# Nanobody Swaps Against a Bacterial VOC Domain-Containing Protein

The target was a bacterial VOC domain-containing protein.

Target sequence: MKQPIIGQFCWNELATNDVRKAKDFYAKVLGWEFKEIQSDDMTYTLIRSSDMECGGIWQIPTEQKEHIPPHWMAYILVHDVHETLEKAKKHGAAEVKGVTAAGDMGQFAIIMDPTGAHIAFWEPNNKAAK

Starting nanobody, numbered sequentially rather than by an antibody scheme: DVQLVESGGGLVQPGGSLRLSCAASGFTSSISAMGWFRQAPGKEREFIGAISLRGGTTYYAVSEKGRFTISRDNSKNTLYLQMNSLRPEDTAVYYCAAGGWYGPGFGAEIGFAYWGQGTLVTVSS

All structures and binding outcomes here were computed predictions, not laboratory measurements.

## Y to T at position 59

In the binder's CDR2 loop, Y59 lay against target S39 and hydrogen-bonded to target D104. With threonine there, the variant was predicted to bind worse. It had no reliable pose, perhaps because threonine was too short to reach both partners.

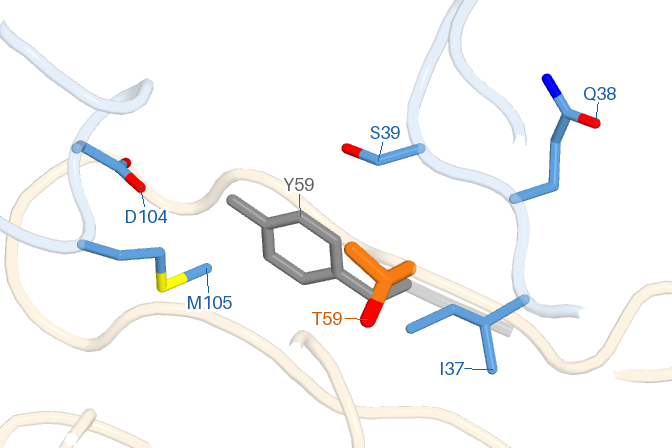
Y to T at position 59 near target S39 and D104, with the old side chain gray, the new orange and target residues blue. Here and below, any dashes link polar atoms that lie close in one sampled model; the text follows the consensus of the predictions, so the two can differ.

## G to L at position 55, Y to M at 102, G to A at 105

In CDR3, Y102 touched target Q3, P4, C10 and L77, while both binder glycines only grazed the target. The swaps were predicted to be harmful. The resulting complex was too uncertain to implicate any one of them.

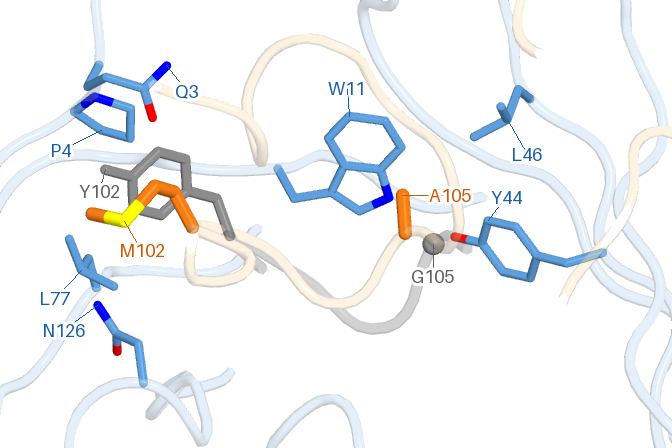
Y to M at position 102 and G to A at 105, near target P4, W11 and L77.

## P to N at position 104, G to A at 105, F to W at 106, A to H at 108

Binder P104 sat against target W11, Y75 and W122, and binder F106 against target I37, M42, Y44 and M105. The binder's G105 and A108 bordered target W11. This variant was inferior by the score and found no clear placement. Polar asparagine may have suited the aromatic patch poorly.

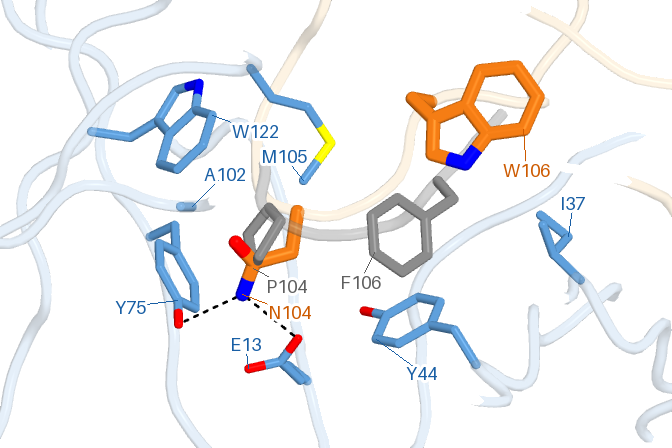
P to N at position 104 and F to W at 106, near target Y44, Y75 and W122.

## E to I at position 109

E109 in CDR3 formed a salt bridge with target R48 and a backbone hydrogen bond to the like-charged target E53. Isoleucine was predicted to be harmful. No dependable pose emerged, but losing the salt bridge plausibly outweighed any relief from repulsion.

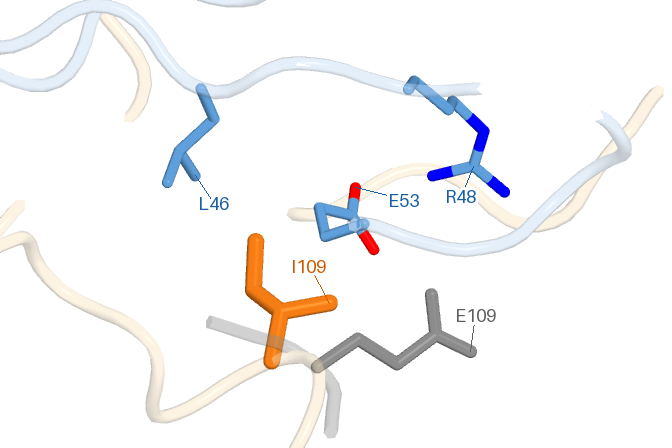
E to I at position 109, near target L46, R48 and E53.

## S to R at position 52, W to M at 101, E to R at 109, G to N at 111

Binder S52 hydrogen-bonded to target D104, while binder W101, E109 and G111 respectively met target M105, paired with R48 and brushed Q3. The variant was predicted to bind worse. Its contacts were unresolved, though reversing the charge beside target R48 could have contributed.

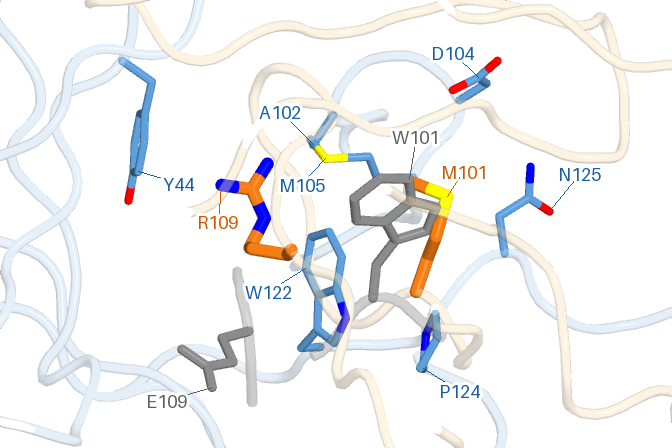
E to R at position 109 and W to M at 101, laid onto the incumbent's pose near target M105 and W122.

## S to V at position 29, G to E at 55, G to R at 56, G to A at 103

These binder residues skirted the target: S29 near its N126, G55 and G56 near its D104, and G103 near its W11. By the score, the combination was inferior. It lacked a trustworthy pose, and the faint original contacts did not explain why.

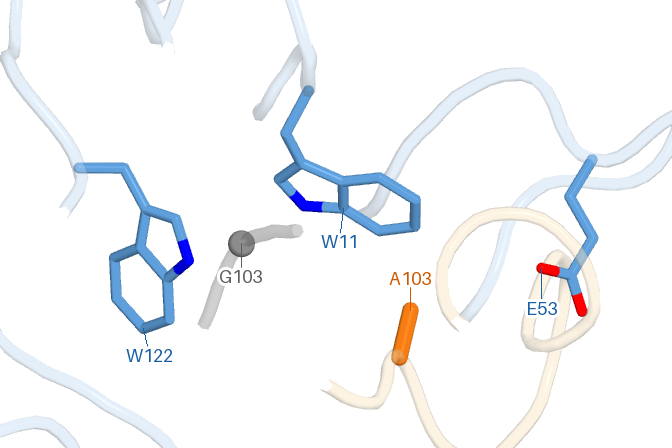
G to A at position 103, laid onto the incumbent's pose near target W11, E53 and W122.

## Y to W at position 102, P to Y at 104, G to W at 107

Binder Y102 occupied the patch around target P4, binder P104 met the aromatic patch, and binder G107 brushed target L46. These swaps were predicted to be harmful, leaving the starting design as the incumbent. No convincing complex formed, possibly because the large rings crowded CDR3.

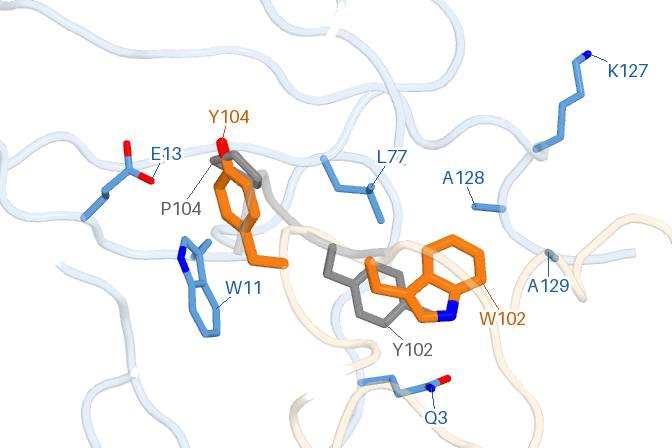
Y to W at position 102 and P to Y at 104, near target Q3, W11 and L77.

## Y to L at position 102, G to V at 103

Binder Y102 covered target Q3, P4, C10 and L77, whereas its neighbour G103 hardly reached target W11. The variant was predicted to bind better and became the incumbent. L102 retained only target Q3, but V103 took over target C10 and pressed against W11. Sharing this largely nonpolar surface between two aliphatic side chains probably improved the fit.

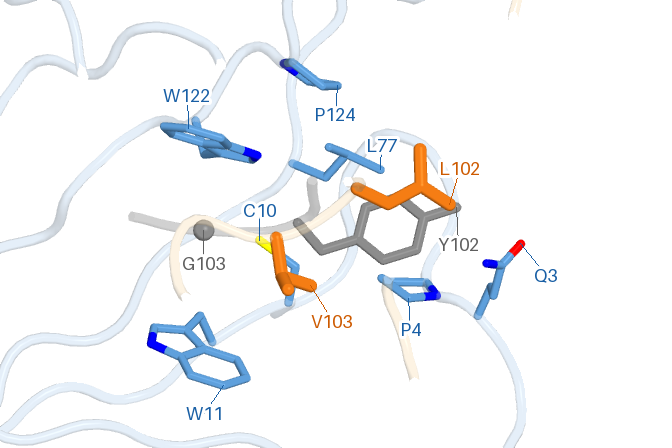
Y to L at position 102 and G to V at 103, near target Q3, C10 and W11.

## T to D at position 58, A to S at 108, I to R at 110

Binder T58 made a backbone hydrogen bond to target S39. In CDR3, A108 touched target W11, and I110 touched target M1, Q3 and P4. The swaps were predicted to be helpful and were all kept. D58 preserved the backbone bond, while S108 added a hydrogen bond to target E53 and R110 one to the backbone of target C10. Either addition might have helped.

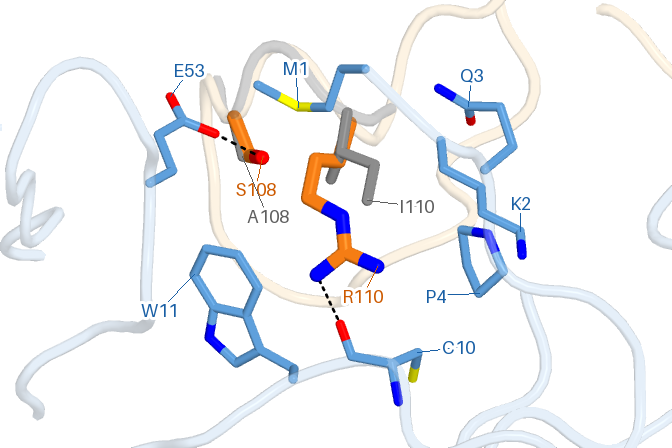
I to R at position 110 and A to S at 108, near target Q3, C10 and E53.

## S to D at position 30, L to Y at 102, V to A at 103, S to A at 108

The backbone of binder S30 bonded to target N126. Binder L102, V103 and S108 together covered target Q3, P4, C10, W11 and E53. The swaps were predicted to be harmless but no improvement, so the incumbent stayed. A103 lost target C10 and A108 the bond to target E53, while binder S32 and R54 gained contact with target N126, perhaps compensating.

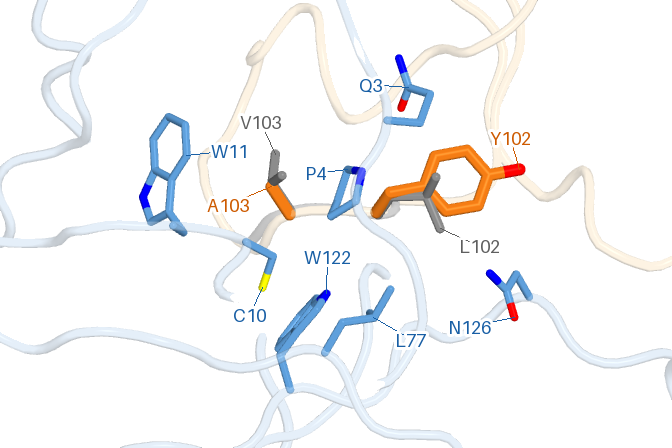
L to Y at position 102 and V to A at 103, near target P4, C10 and W11.

## G to D at position 56, V to Y at 103, P to M at 104, F to W at 112

Binder V103 and P104 both rested on target W11, while binder G56 and F112 grazed target D104 and Q3 respectively. This variant was predicted to bind far worse. It could not be placed reliably, and overcrowding around target W11 was one possible cause.

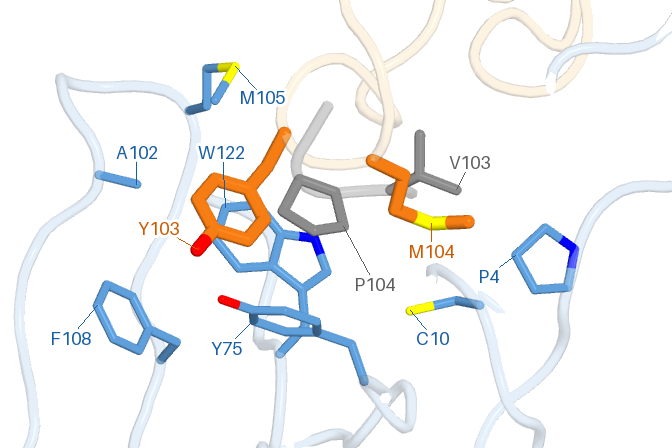
V to Y at position 103 and P to M at 104, laid onto the incumbent's pose near target C10, Y75 and W122.

## F to P at position 106

In CDR3, F106 lay among target I37, M42, Y44 and M105. Proline was superior by the score and was carried forward. It kept all those partners except M42, so added contact did not explain the gain. Its ring may have restrained the loop in a suitable shape.

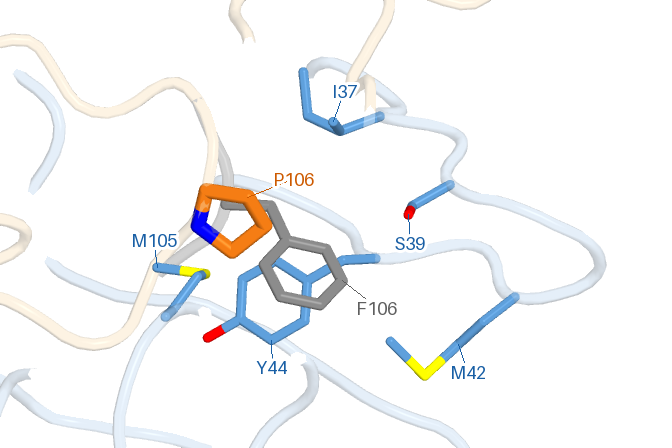
F to P at position 106, near target I37, M42, Y44 and M105.

## R to G at position 54, P to F at 106, R to A at 110

Binder R54 and R110 hydrogen-bonded to the backbones of target N125 and C10 respectively, and binder P106 touched target I37, Y44 and M105. The variant was predicted to bind worse. F106 regained target M42, but both side-chain bonds vanished. Their loss and the removal of proline could each have mattered.

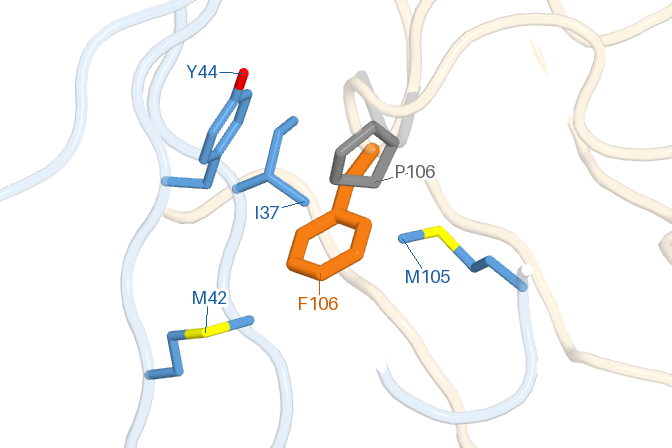
P to F at position 106, near target I37, M42, Y44 and M105.

## P to W at position 104, P to L at 106, R to L at 110, G to S at 111

The binder's prolines occupied the patches around target W11 and I37, while its R110 bonded to target Q3 and C10 and its G111 brushed Q3. The score placed this variant as far inferior. No credible pose remained, perhaps because the swaps added bulk while loosening the loop.

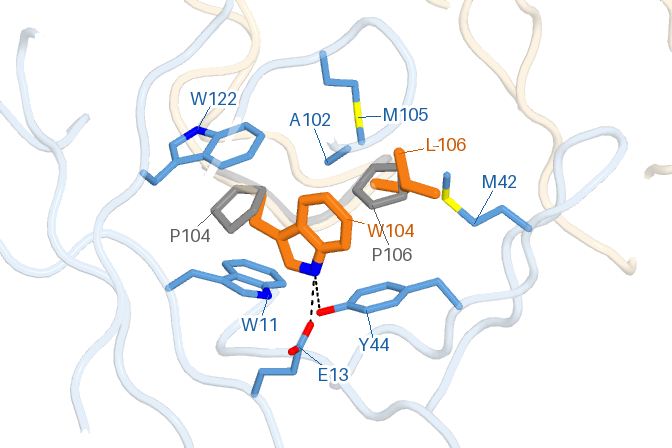
P to W at position 104 and P to L at 106, near target W11, Y44 and W122.

## S to Y at position 52, W to Y at 101, E to L at 109

Binder S52 touched target D104, binder W101 met target M105 and W122, and the backbone of binder E109 bonded to target E53. The swaps were predicted to be very harmful. The new contacts were uncertain. E109 no longer paired with target R48 in the incumbent, so a broken salt bridge could not explain this result.

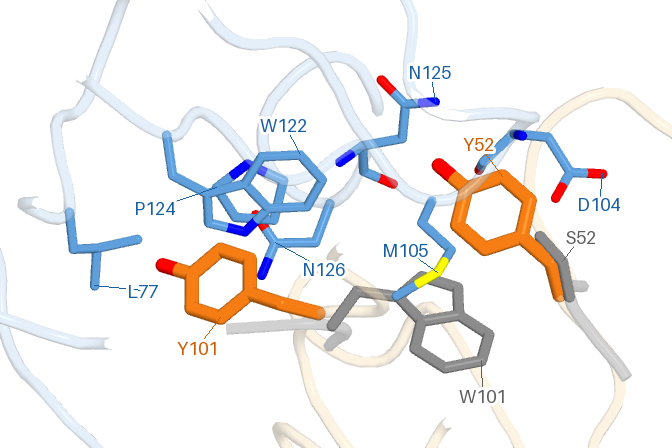
W to Y at position 101 and S to Y at 52, laid onto the incumbent's pose near target D104, M105 and W122.

## Y to S at position 59

Binder Y59 now rested against target I37, S39 and M105. With serine, the variant was predicted to bind far worse. S59 held no stable contact, the pose shifted, and framework E46 lost its salt bridge with target K35. As with threonine, a small hydroxyl side chain apparently could not replace the ring.

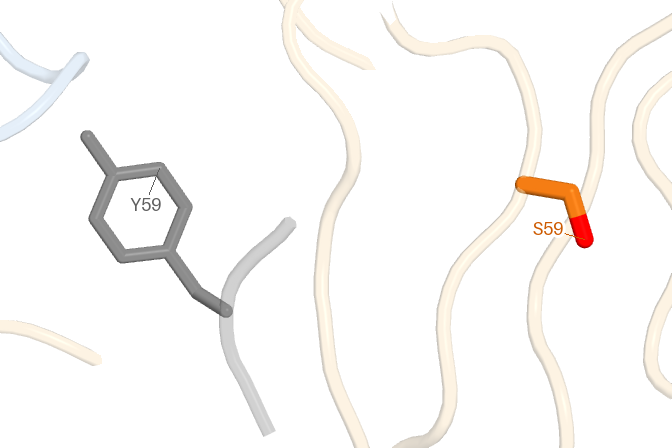
Y to S at position 59, with the old binder laid onto the new pose and no target residue near enough to draw.

## S to A at position 32, D to T at 58, G to A at 105, F to Y at 112

Binder S32 touched target N126, and the backbone of binder D58 bonded to target S39. The binder's G105 and F112 only skimmed target W11 and Q3 respectively. The variant was predicted to bind better and replaced the incumbent. A105 settled against target W11, T58 lost the backbone bond, and A32 and Y112 kept similar contacts. The added methyl group at 105 may have filled a gap, although that swap was never isolated and had also appeared in two inferior combinations.

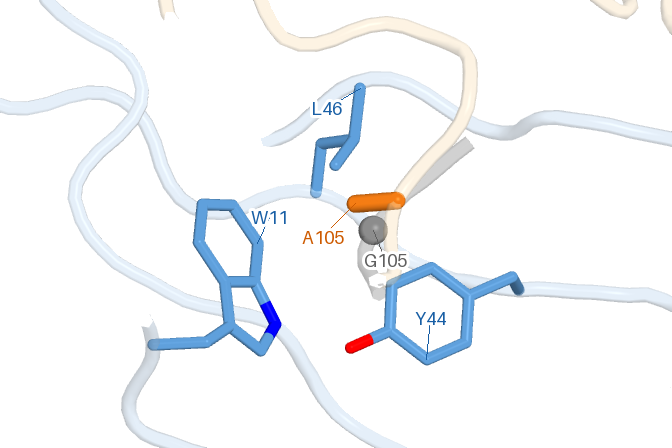
G to A at position 105, near target W11, Y44 and L46.

## The accumulated swaps

This last variant was the best overall, with a confidently modelled interface, and was predicted to bind far better than the start. It differed by carrying A32, L102, V103, A105, P106, S108, R110 and Y112.

Final sequence: DVQLVESGGGLVQPGGSLRLSCAASGFTSSIAAMGWFRQAPGKEREFIGAISLRGGTTYYAVSEKGRFTISRDNSKNTLYLQMNSLRPEDTAVYYCAAGGWLVPAPGSERGYAYWGQGTLVTVSS

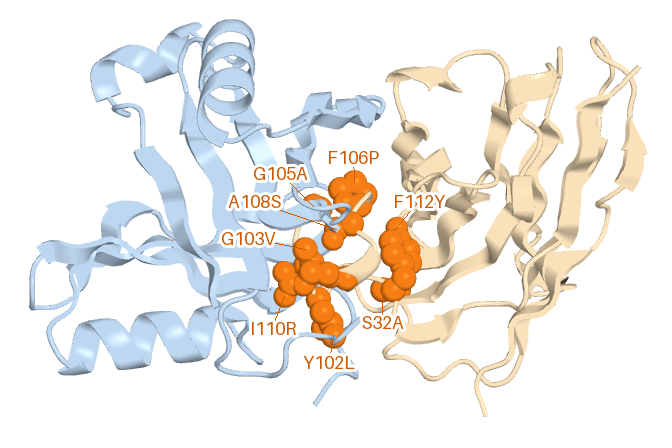
The final complex, with the target pale blue, the binder pale orange and side chains differing from the start as orange spheres.

The predictions favored compact nonpolar side chains across binder positions 102 to 106: leucine and valine near target P4, proline against the aromatic W11, Y75 and W122, alanine beside W11, and proline against I37 and M105. Flanking them, binder W101 covered target M105, and arginine at 110 reached the target backbone at C10. Outside CDR3, they favored tyrosine at 59, with binder S52 and T57 offering hydroxyls to target D104 and framework Y60 and V62 pairing backbones with target Q38 and E36.

Single swaps argued against shrinking binder Y59 or placing isoleucine at 109. Less directly, combined swaps suggested avoiding bulky residues at 103, 104 and 107, and keeping proline at 104.